The target is a bacterial EthD domain-containing protein.

Target sequence: MYRLIVCYGHPDSRTAFDQYYHSTHRPLADKIPGVRQWHAGKCTTPDGSKPPYYLVAELVFDSKHAMEAGLASPEGQAAAADIDNFATGGVTMLITDDWTTADSRESR

Starting antibody Fv, numbered sequentially along each chain: VH: QVQLVQSGAEVKKPGASVKVSCKAFGYSFLFHQMHWVRQAPGQGLEWVGWIIPFVSVTRYAQKFQGRVTMTRDTSISTAYMELSRLRSDDTAVYYCARALIGRGFSFDSWGQGTMVTVSS VL: DIQMTQSPSSVSASVGDRVTIACQASQYIDIKLNWYQQRPGKAPQLLIYKASNLESGVPSRFSGSGSGTDFTLTINSLQPEDFATYYCQQNLDQIFTFGGGTKLEIK

In silico complex, binder last:
Amino acid sequence: MYRLIVCYGHPDSRTAFDQYYHSTHRPLADKIPGVRQWHAGKCTTPDGSKPPYYLVAELVFDSKHAMEAGLASPEGQAAAADIDNFATGGVTMLITDDWTTADSRESR
Amino acid sequence: QVQLVQSGAEVKKPGASVKVSCKAFGYSFLFHQMHWVRQAPGQGLEWVGWIIPFVSVTRYAQKFQGRVTMTRDTSISTAYMELSRLRSDDTAVYYCARALIGRGFSFDSWGQGTMVTVSS
Amino acid sequence: DIQMTQSPSSVSASVGDRVTIACQASQYIDIKLNWYQQRPGKAPQLLIYKASNLESGVPSRFSGSGSGTDFTLTINSLQPEDFATYYCQQNLDQIFTFGGGTKLEIK
């Protein structure tokens, strides 16, 4: 599995970020072709200190080629451009290629 | 430390082509748009276009459509701009710049510039 | 393409002065505007992104404001290192246009 990890910095307004993300950004990102799974979660740390990121999203693709095609599409371009409308704390993007896997436990 | 290092100065005749390179250091080259901006002597900044290195998707300013080609080699984290059918008014310093998604597509890192001189 | 009209084209000022530079878009661009400083012989440097956000390391005497079509860069208490050319840049729909520049000269 090939994964796009989108790390959002702490926004100027959490309420504005959350509302825009749910009402506008997520529907745009749902249109990206080739996405197997979409995950997003707010960050905490084991010791309760302020995390380096506010929200981390993960887009799962079957392959590098599927990710490239999805991101190059008009839908992928629109989703990427929309980040500027709400990500006041900036964004860091990472790509992971699954290096190790456990026995198939994806449903849990 | 983010750094963009461009190829050296070029002197060309009218009608020729030039290919300028921009090697990226200190960040994930694949995922950020790489832009090209030119500046003629004594003039302002003029946007030429961008490329997304991961997928080789490009967008060009209308003025340059049909004369500019932006490419990259992901194995060496290098972007290229080729400008064809050169004219004397293409004489300029050509900059590469990284744009940050989520910070207004702002150009936070610039190359040192490449002087391209077009003369008979 | 969206045209960006920048004014004045040049301004002479003294150290300690307050300087205001205007930038006007030919159509609505929301806050999709960035400001750059270019010192002679150097590559441009980012000052302000999304109309009003100060880039890390930029002195607080710089500020940006505006939305829609009318934008302003303000420099309070001008310093010797601020004598440079300033450019606004719009990025609506990932098409980019620079203003014509404002050259700030020492009086």
């Amino acid at each position: 599995m090939y994964r796009l990890i989108v790390c959002y910095g702490h926004p100027d307004s959490r309420t504005a970020f959350d509302q825009y993300y749910h009402s506008t950004h997520r529907p745009l990102a749902d249109k990206i072709p080739g996405v197997r799974q979409w995950h997003a979660g707010k960050c905490t740390t084991p010791d309760g200190s302020k995390p380096p990121y506010y929200l981390v999203a993960e887009l799962v693709f079957d392959s590098k080629h599927a990710m490239e095609a999805g991101l190059a599409s008009p839908e992928g371009q629109a989703a990427a451009a929309d980040i500027d409308n709400f990500a006041t704390g900036g964004v860091t993007m990472l790509i992971t290629d699954d290096w190790t896997t456990a026995d198939s436990r994806e449903s849990r | 430390q983010v750094q963009l290092v461009q190829s050296g100065a070029e002197v060309k005749k009218p009608g020729a082509s030039v290919k300028v390179s921009c090697k990226a250091f200190g960040y994930s080259f694949l995922f950020h748009q790489m832009h090209w901006v030119r500046q003629a002597p004594g003039q302002g900044l003029e946007w030429v276009g961008w490329i997304i290195p991961f997928v080789s998707v490009t967008r060009y300013a209308q003025k340059f459509q049909g004369r500019v080609t932006m490419t990259r080699d992901t194995s060496i984290s290098t972007a290229y701009m080729e400008l064809s059918r050169l004219r004397s008014d293409d004489t300029a310093v050509y900059y590469c710049a990284r744009a940050l998604i989520g910070r207004g597509f702002s150009f936070d890192s610039w190359g040192q510039g490449t002087m391209v001189t077009v003369s008979s | 393409d969206i045209q960006m009209t920048q004014s004045p084209s040049s301004v002479s000022a003294s150290v300690g002065d307050r300087v205001t530079i205007a930038c006007q878009a030919s159509q609505y661009i929301d806050i999709k505007l960035n400001w750059y400083q270019q010192r002679p012989g150097k590559a441009p440097q980012l000052l302000i992104y999304k109309a009003s956000n100060l880039e890390s390391g930029v002195p607080s005497r710089f500020s940006g404001s505006g939305s829609g079509t009318d934008f302003t860069l303000t420099i309070n208490s001008l310093q010797p290192e601020d004598f440079a050319t300033y450019y606004c840049q719009q990025n609506l729909d990932q098409i980019f246009t620079f203003g014509g520049g404002t050259k700030l000269e020492i009086k």

However plausible, the structures and binding effects here are predictions, not measurements.

## Heavy 54 and 105

Q: Heavy Phe54 in CDR-H2 rests against target Lys64, Met67, Glu68, Leu71 and Ile95, and heavy Phe105 in CDR-H3 against target Ala81. Do Phe54 to Leu and Phe105 to Met make a stronger binder?

A: Yes, it is predicted to be far stronger, and it becomes the template. The pose shifts, with Leu54 only grazing target Glu68, Leu71 and Ile95. Met105 lies against target Asp84, the backbones of heavy Met105 and Gly102 hydrogen-bond to that aspartate, and heavy Val57 reaches target Gln77. Losing the two rings may let CDR-H3 settle around Asp84, though neither mutation can be credited alone.

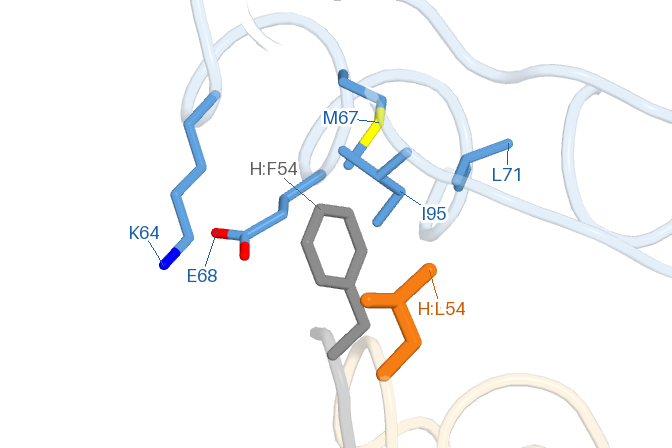
Heavy Phe54 to Leu, old side chain gray and new orange, with target Lys64, Met67, Glu68, Leu71 and Ile95 in blue. Here and below, any dashes link polar atoms that lie close in one sampled model; some don't hold up in repeat predictions, and the text doesn't count them.

## Heavy 52, 100 and 108

Q: Heavy Ile52 brushes target Gln77, heavy Leu100 brushes target Asp84, and heavy Asp108 has no lasting contact. Do Ile52 to Asp, Leu100 to Asp and Asp108 to Arg compromise binding?

A: No, predicted binding improves, and all three join the template. Asp52 hydrogen-bonds to Gln77 and heavy Val55 gains target Leu71, while Asp100 and Arg108 add no contacts. Giving the glutamine's amide a polar partner is a plausible contribution.

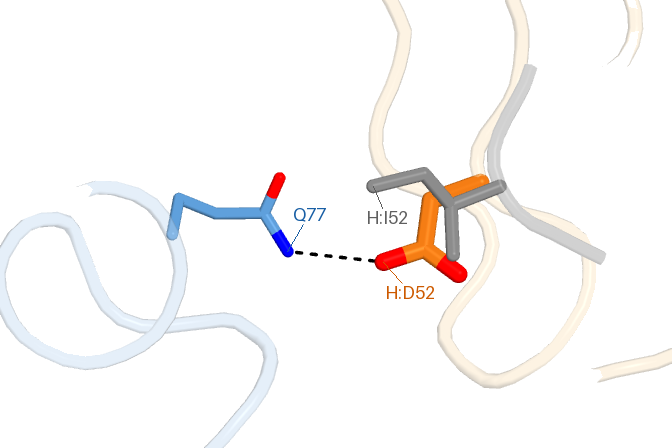
Heavy Ile52 to Asp beside target Gln77.

## Heavy 28 and 30, light 30

Q: Heavy Ser28 to Thr, heavy Leu30 to Thr and light Asp30 to Asn alter CDR1 residues with no stable hold on the target. Is there any binding benefit?

A: None. Computed binding is weaker, so the template stays. The new residues make no lasting contacts either, leaving the decline unexplained.

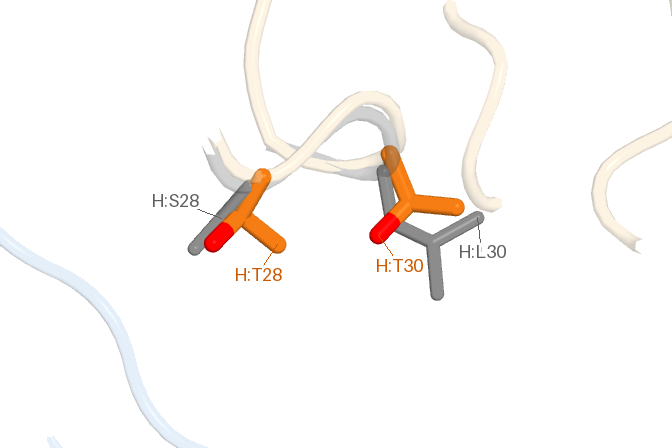
Heavy Ser28 to Thr and Leu30 to Thr, with no target residue close enough to draw.

## Heavy 57 and 102

Q: Heavy Val57 sits against target Ala72 and Gln77, and heavy Gly102 bonds through its backbone to target Asp84. Would passing over Val57 to Asn with Gly102 to Trp mean missing a better binder?

A: No, predicted binding falls sharply, and no reliable pose emerges. Tryptophan may crowd the loop at Asp84, while asparagine makes a nonpolar contact polar.

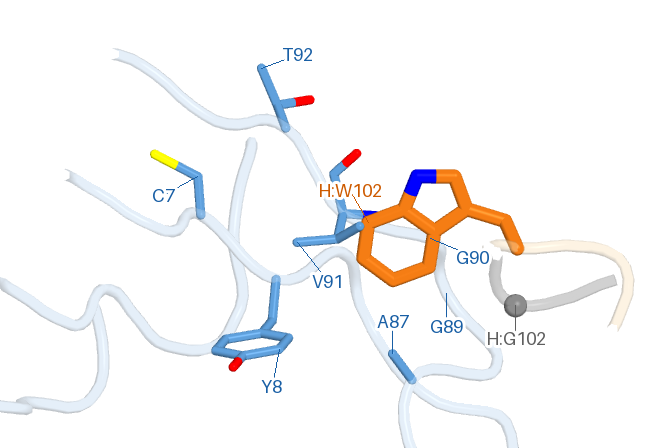
Heavy Gly102 to Trp, laid onto the template's pose, near target Cys7, Tyr8, Ala87 and Val91.

## Heavy 54 and 101, light 32

Q: Heavy Leu54 grazes target Leu71 and Ile95, heavy Ile101 meets target Ile83, Asp84 and Val91, and light Lys32 hydrogen-bonds to target Asn85. Is a variant with Leu54 to Tyr, Ile101 to Leu and Lys32 to Asn stronger?

A: No, it is modelled as far weaker and cannot be placed with confidence. A ring at 54 might undo the earlier shift, leucine may fit differently from isoleucine, and asparagine may fall short of Asn85.

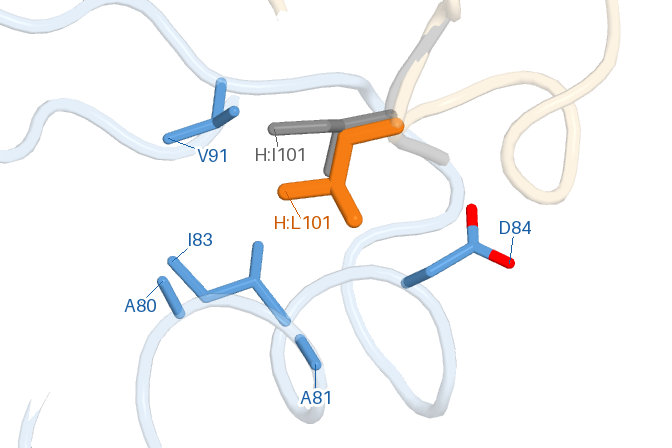
Heavy Ile101 to Leu, laid onto the template's pose, near target Ile83, Asp84 and Val91.

## Heavy 55, 57 and 100

Q: Heavy Val55 covers target Glu68, Leu71 and Ala72, heavy Val57 covers target Ala72 and Gln77, and heavy Asp100 skims target Asp84. Do Val55 to Leu, Val57 to Gly and Asp100 to Asn compromise binding?

A: Yes, severely in the prediction, which leaves the pose uncertain. The compact valines probably suit this helical surface, where leucine adds bulk and glycine leaves a gap.

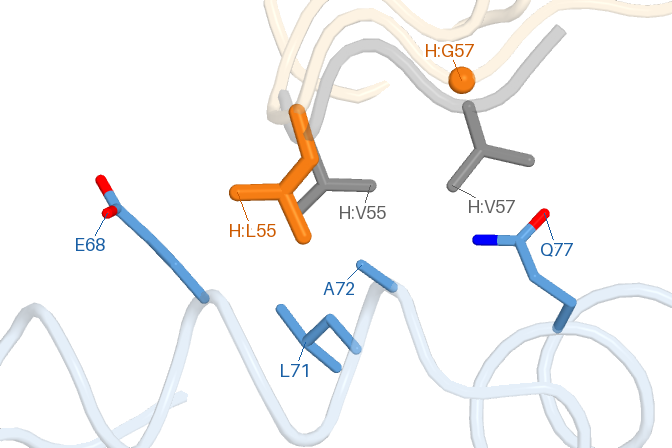
Heavy Val55 to Leu and Val57 to Gly, with target Glu68, Leu71, Ala72 and Gln77.

## Heavy 52 and 101

Q: Heavy Asp52 hydrogen-bonds to target Gln77, and heavy Ile101 lies against target Ile83, Asp84 and Val91. Is there any benefit from Asp52 to Gln with Ile101 to Glu?

A: None. The pair is a large predicted liability. Gln52 touches Gln77 without the hydrogen bond, and Glu101 contacts target Ala81 in place of isoleucine's partners. A carboxylate is probably ill suited to the hydrophobic Ile83 and Val91, although the lost bond may also matter.

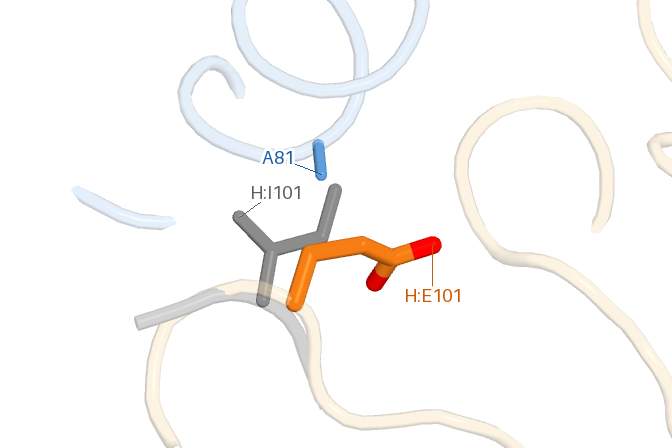
Heavy Ile101 to Glu near target Ala81, with the template laid onto the variant's pose.

## Light 50 and 94

Q: Light Lys50 in CDR-L2 hydrogen-bonds to the backbone of target Asp84, and light Gln94 in CDR-L3 rests on target Ala81. Would leaving out Lys50 to Arg with Gln94 to Tyr mean missing a better binder?

A: No, computed binding declines. Arg50 trades the backbone bond for a salt bridge with Asp84, Tyr94 stays on Ala81, and heavy Arg103 gains a hydrogen bond to the backbone of target Thr88. These reasonable-looking contacts do not readily explain the loss.

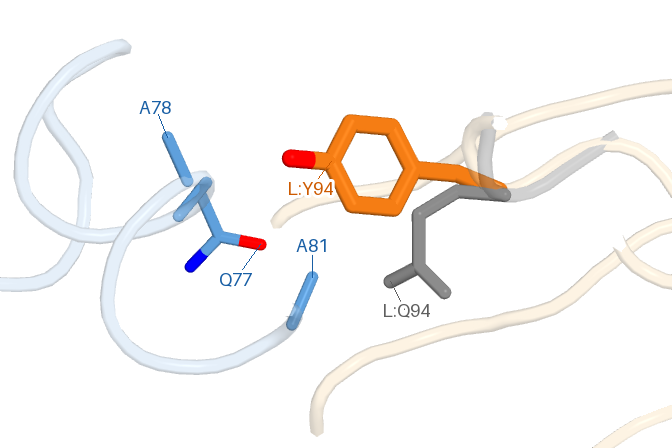
Light Gln94 to Tyr, with target Gln77, Ala78 and Ala81.

## Heavy 30, light 55 and 96

Q: Heavy Leu30 to Ala, light Glu55 to Tyr and light Phe96 to Tyr change CDR residues that have no persistent target contact. Is this variant a stronger binder?

A: Yes, it is predicted to be stronger and becomes the template. The new residues also lack lasting contacts, but heavy Arg103 gains the bond to target Thr88, and heavy Ile101 loses contact with target Asp84. The benefit may be indirect, through loop shape. The Thr88 bond is no guarantee, since the preceding variant has it too.

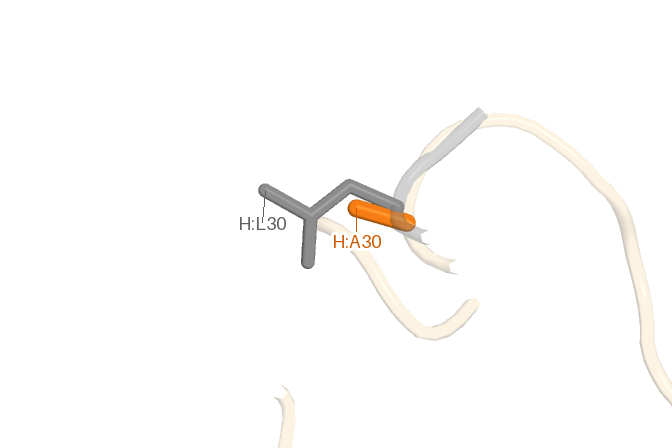
Heavy Leu30 to Ala, with no target residue near enough to show.

## Heavy 57 and 103

Q: Heavy Val57 touches target Ala72 and Gln77. Heavy Arg103 bonds through its backbone to target Asp84 and through its side chain to target Thr88. Do Val57 to Gly and Arg103 to Gln compromise binding?

A: Yes, modelled binding is far poorer, with no dependable pose. Glycine has no side chain to set against the helices, and glutamine may lack the reach for Thr88.

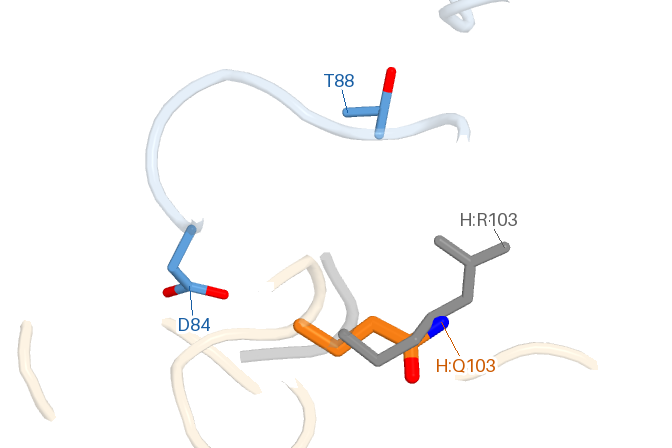
Heavy Arg103 to Gln, with target Asp84 and Thr88.

## Heavy 31, 54 and 55

Q: Heavy Phe31 in CDR-H1 lies on the target strand at Met93, Leu94 and Ile95. Heavy Leu54 skims target Leu71 and Ile95, and heavy Val55 meets target Glu68, Leu71 and Ala72. Is there any benefit from Phe31 to Tyr, Leu54 to Tyr and Val55 to Ala?

A: None. Predicted binding drops steeply and the pose is unresolved. The tyrosines may push hydroxyls against nonpolar surface, while alanine likely covers less of the helix.

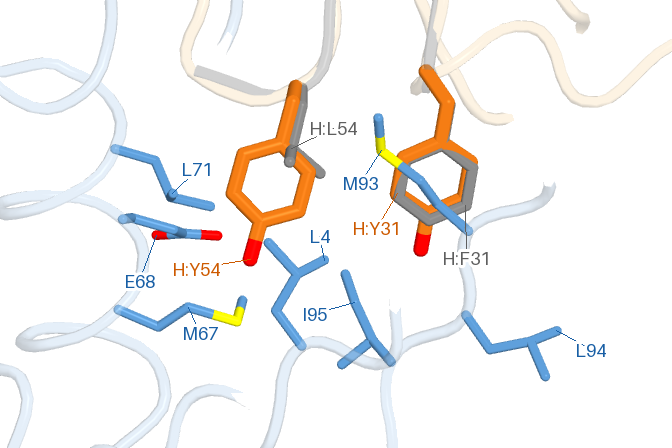
Heavy Phe31 to Tyr and Leu54 to Tyr, laid onto the template's pose, near target Leu4, Leu71, Met93 and Ile95.

## Heavy 31, 103 and 104

Q: Heavy Phe31 covers target Met93 through Ile95, heavy Arg103 and Gly104 make backbone bonds to target Asp84, and Arg103 also reaches target Thr88. Would skipping Phe31 to Leu, Arg103 to Gln and Gly104 to Phe mean missing a better binder?

A: No, expected binding is much weaker, without a trustworthy pose. Leucine offers the strand less surface, and phenylalanine at 104 may distort the loop around Asp84.

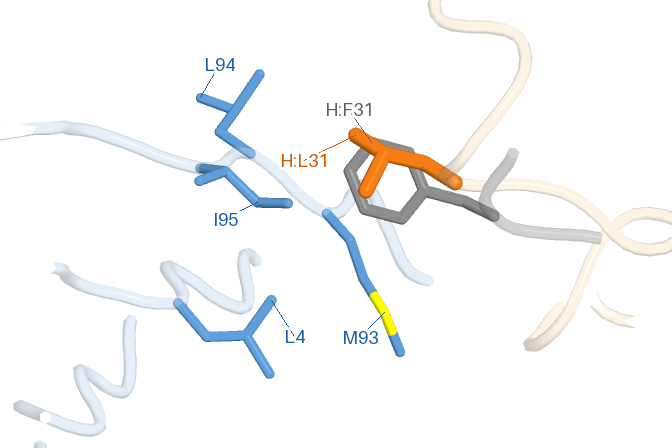
Heavy Phe31 to Leu, with target Leu4, Met93, Leu94 and Ile95.

## Heavy 52, light 32

Q: Heavy Asp52 hydrogen-bonds to target Gln77, and light Lys32 to target Asn85. Do Asp52 to Thr and Lys32 to Thr give a stronger binder?

A: No, it is predicted to be far weaker and takes a different pose. Thr52 only brushes target Leu71, Ala72 and Gln77, and Thr32 has no stable contact. Short, uncharged threonines apparently cannot preserve these hydrogen bonds, which may help orient the antibody.

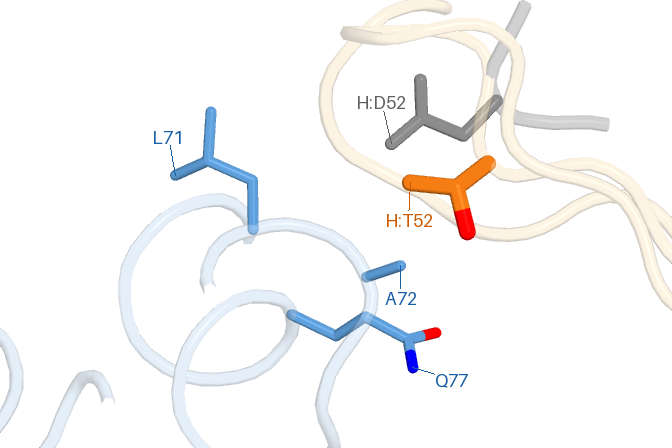
Heavy Asp52 to Thr, with target Leu71, Ala72 and Gln77.

## Heavy 55 and 104, light 94

Q: Heavy Val55 rests on target Glu68, Leu71 and Ala72, heavy Gly104 bonds to target Asp84, and light Gln94 touches target Ala81. Do Val55 to Ile, Gly104 to Ala and Gln94 to Asp compromise binding?

A: Yes, the computed loss is large, and no clear pose remains. Even one extra carbon may be too much at heavy 55 or 104, or the new aspartate may be unwelcome on a helix that carries Asp84.

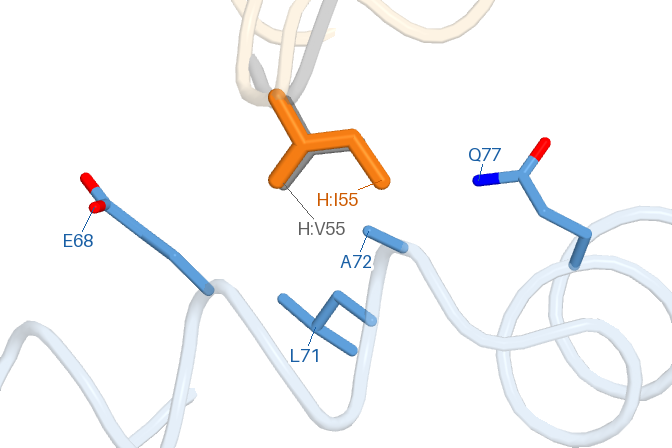
Heavy Val55 to Ile, laid onto the template's pose, near target Glu68, Leu71, Ala72 and Gln77.

## Heavy 31, 102 and 103

Q: Heavy Phe31 sits on target Met93 through Ile95, while heavy Gly102 and Arg103 bond to target Asp84, and Arg103 to target Thr88 as well. Is anything gained from Phe31 to Thr, Gly102 to Ile and Arg103 to Tyr?

A: No, they are a major predicted liability, and the placement is uncertain. Threonine probably covers little of the strand, and a branched residue at 102 may strain the loop's backbone.

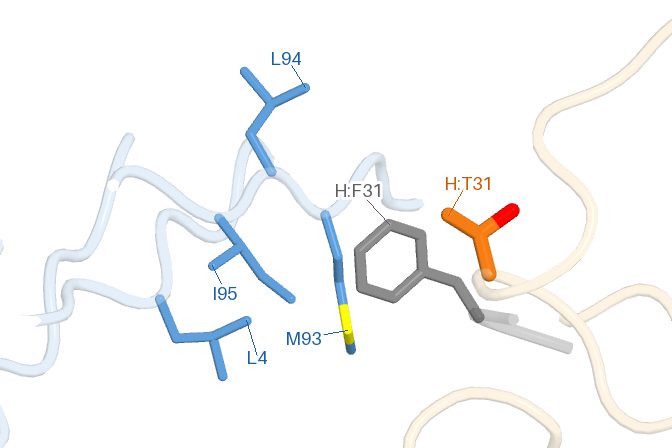
Heavy Phe31 to Thr, with target Leu4, Met93, Leu94 and Ile95.

## Heavy 50, 54 and 101

Q: Heavy Trp50 grazes target Gln77, heavy Leu54 grazes target Leu71 and Ile95, and heavy Ile101 nestles against target Ile83 and Val91. Would omitting Trp50 to Tyr, Leu54 to Asn and Ile101 to Val mean missing a better binder?

A: No, modelled binding declines greatly, with no convincing pose. All three mutations remove nonpolar surface, which may loosen the fit in several places at once.

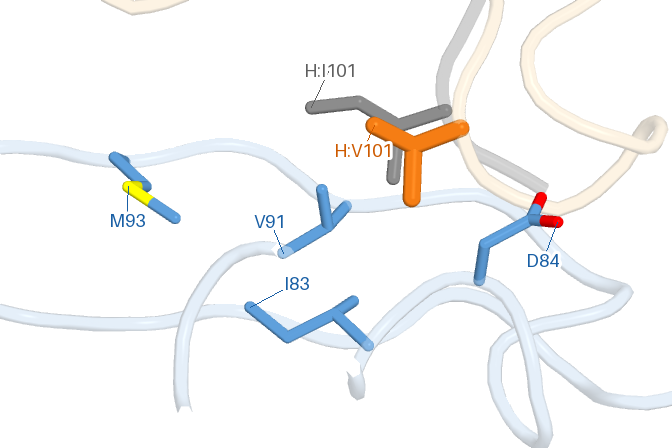
Heavy Ile101 to Val, with target Ile83, Asp84, Val91 and Met93.

## Heavy 31, 57 and 105

Q: Heavy Phe31 contacts target Met93 through Ile95, heavy Val57 contacts target Ala72 and Gln77, and heavy Met105 both touches and hydrogen-bonds to target Asp84. Is a variant with Phe31 to Ile, Val57 to Gln and Met105 to Trp stronger?

A: No, it is predicted to be far weaker, and its pose is in doubt. Isoleucine lacks the flat ring, glutamine is longer and more polar than valine, and tryptophan may crowd Asp84. Any of these could contribute.

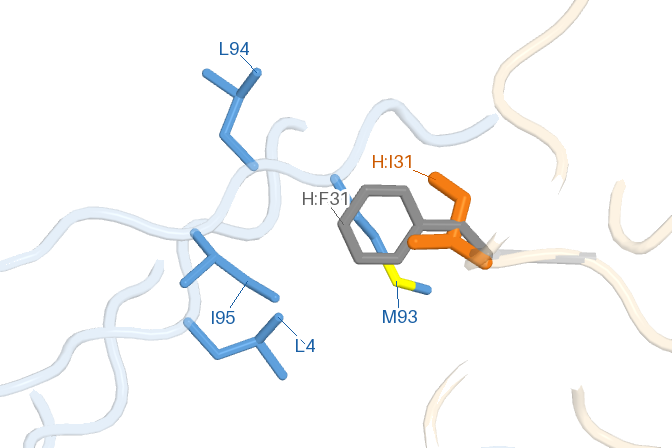
Heavy Phe31 to Ile, laid onto the template's pose, near target Leu4, Met93, Leu94 and Ile95.

## What the target wants

The best design is the ninth variant, predicted to bind far better than the start and modelled with a confident interface. Its heavy chain carries Leu30 to Ala, Ile52 to Asp, Phe54 to Leu, Leu100 to Asp, Phe105 to Met and Asp108 to Arg. Its light chain carries Glu55 to Tyr and Phe96 to Tyr.

Final sequence: VH: QVQLVQSGAEVKKPGASVKVSCKAFGYSFAFHQMHWVRQAPGQGLEWVGWIDPLVSVTRYAQKFQGRVTMTRDTSISTAYMELSRLRSDDTAVYYCARADIGRGMSFRSWGQGTMVTVSS VL: DIQMTQSPSSVSASVGDRVTIACQASQYIDIKLNWYQQRPGKAPQLLIYKASNLYSGVPSRFSGSGSGTDFTLTINSLQPEDFATYYCQQNLDQIYTFGGGTKLEIK

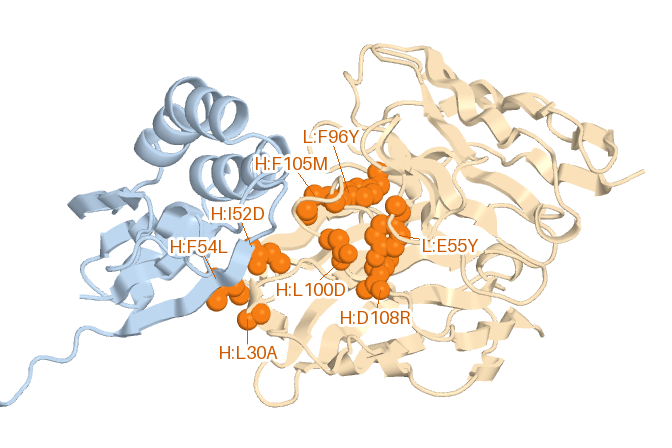
The final complex, target pale blue and binder pale orange, with side chains that differ from the start as orange spheres.

The predictions favor a CDR-H3 whose backbone hydrogen-bonds to target Asp84 from heavy 102 through 105, with glycines at 102 and 104, a flexible methionine at 105, and a long arginine at 103 reaching target Thr88. They favor closely sized nonpolar side chains around it: heavy Ile101 on target Ile83 and Val91, heavy Phe31 on the Met93 strand, and heavy Val55 and Val57 on the helical surface around target Ala72. Polar residues complete the interface, with heavy Asp52 at target Gln77, and light Lys32, Lys50 and Gln94 at target Asn85, Asp84 and Ala81 respectively.

Because every variant combines mutations, these single-position preferences remain inferences. With that caution, the predictions argue against side chains at heavy 102 and 104, aromatic rings at heavy 54 and 105, a negative charge at heavy 101, and even modest changes of shape at heavy 31, 55 and 101.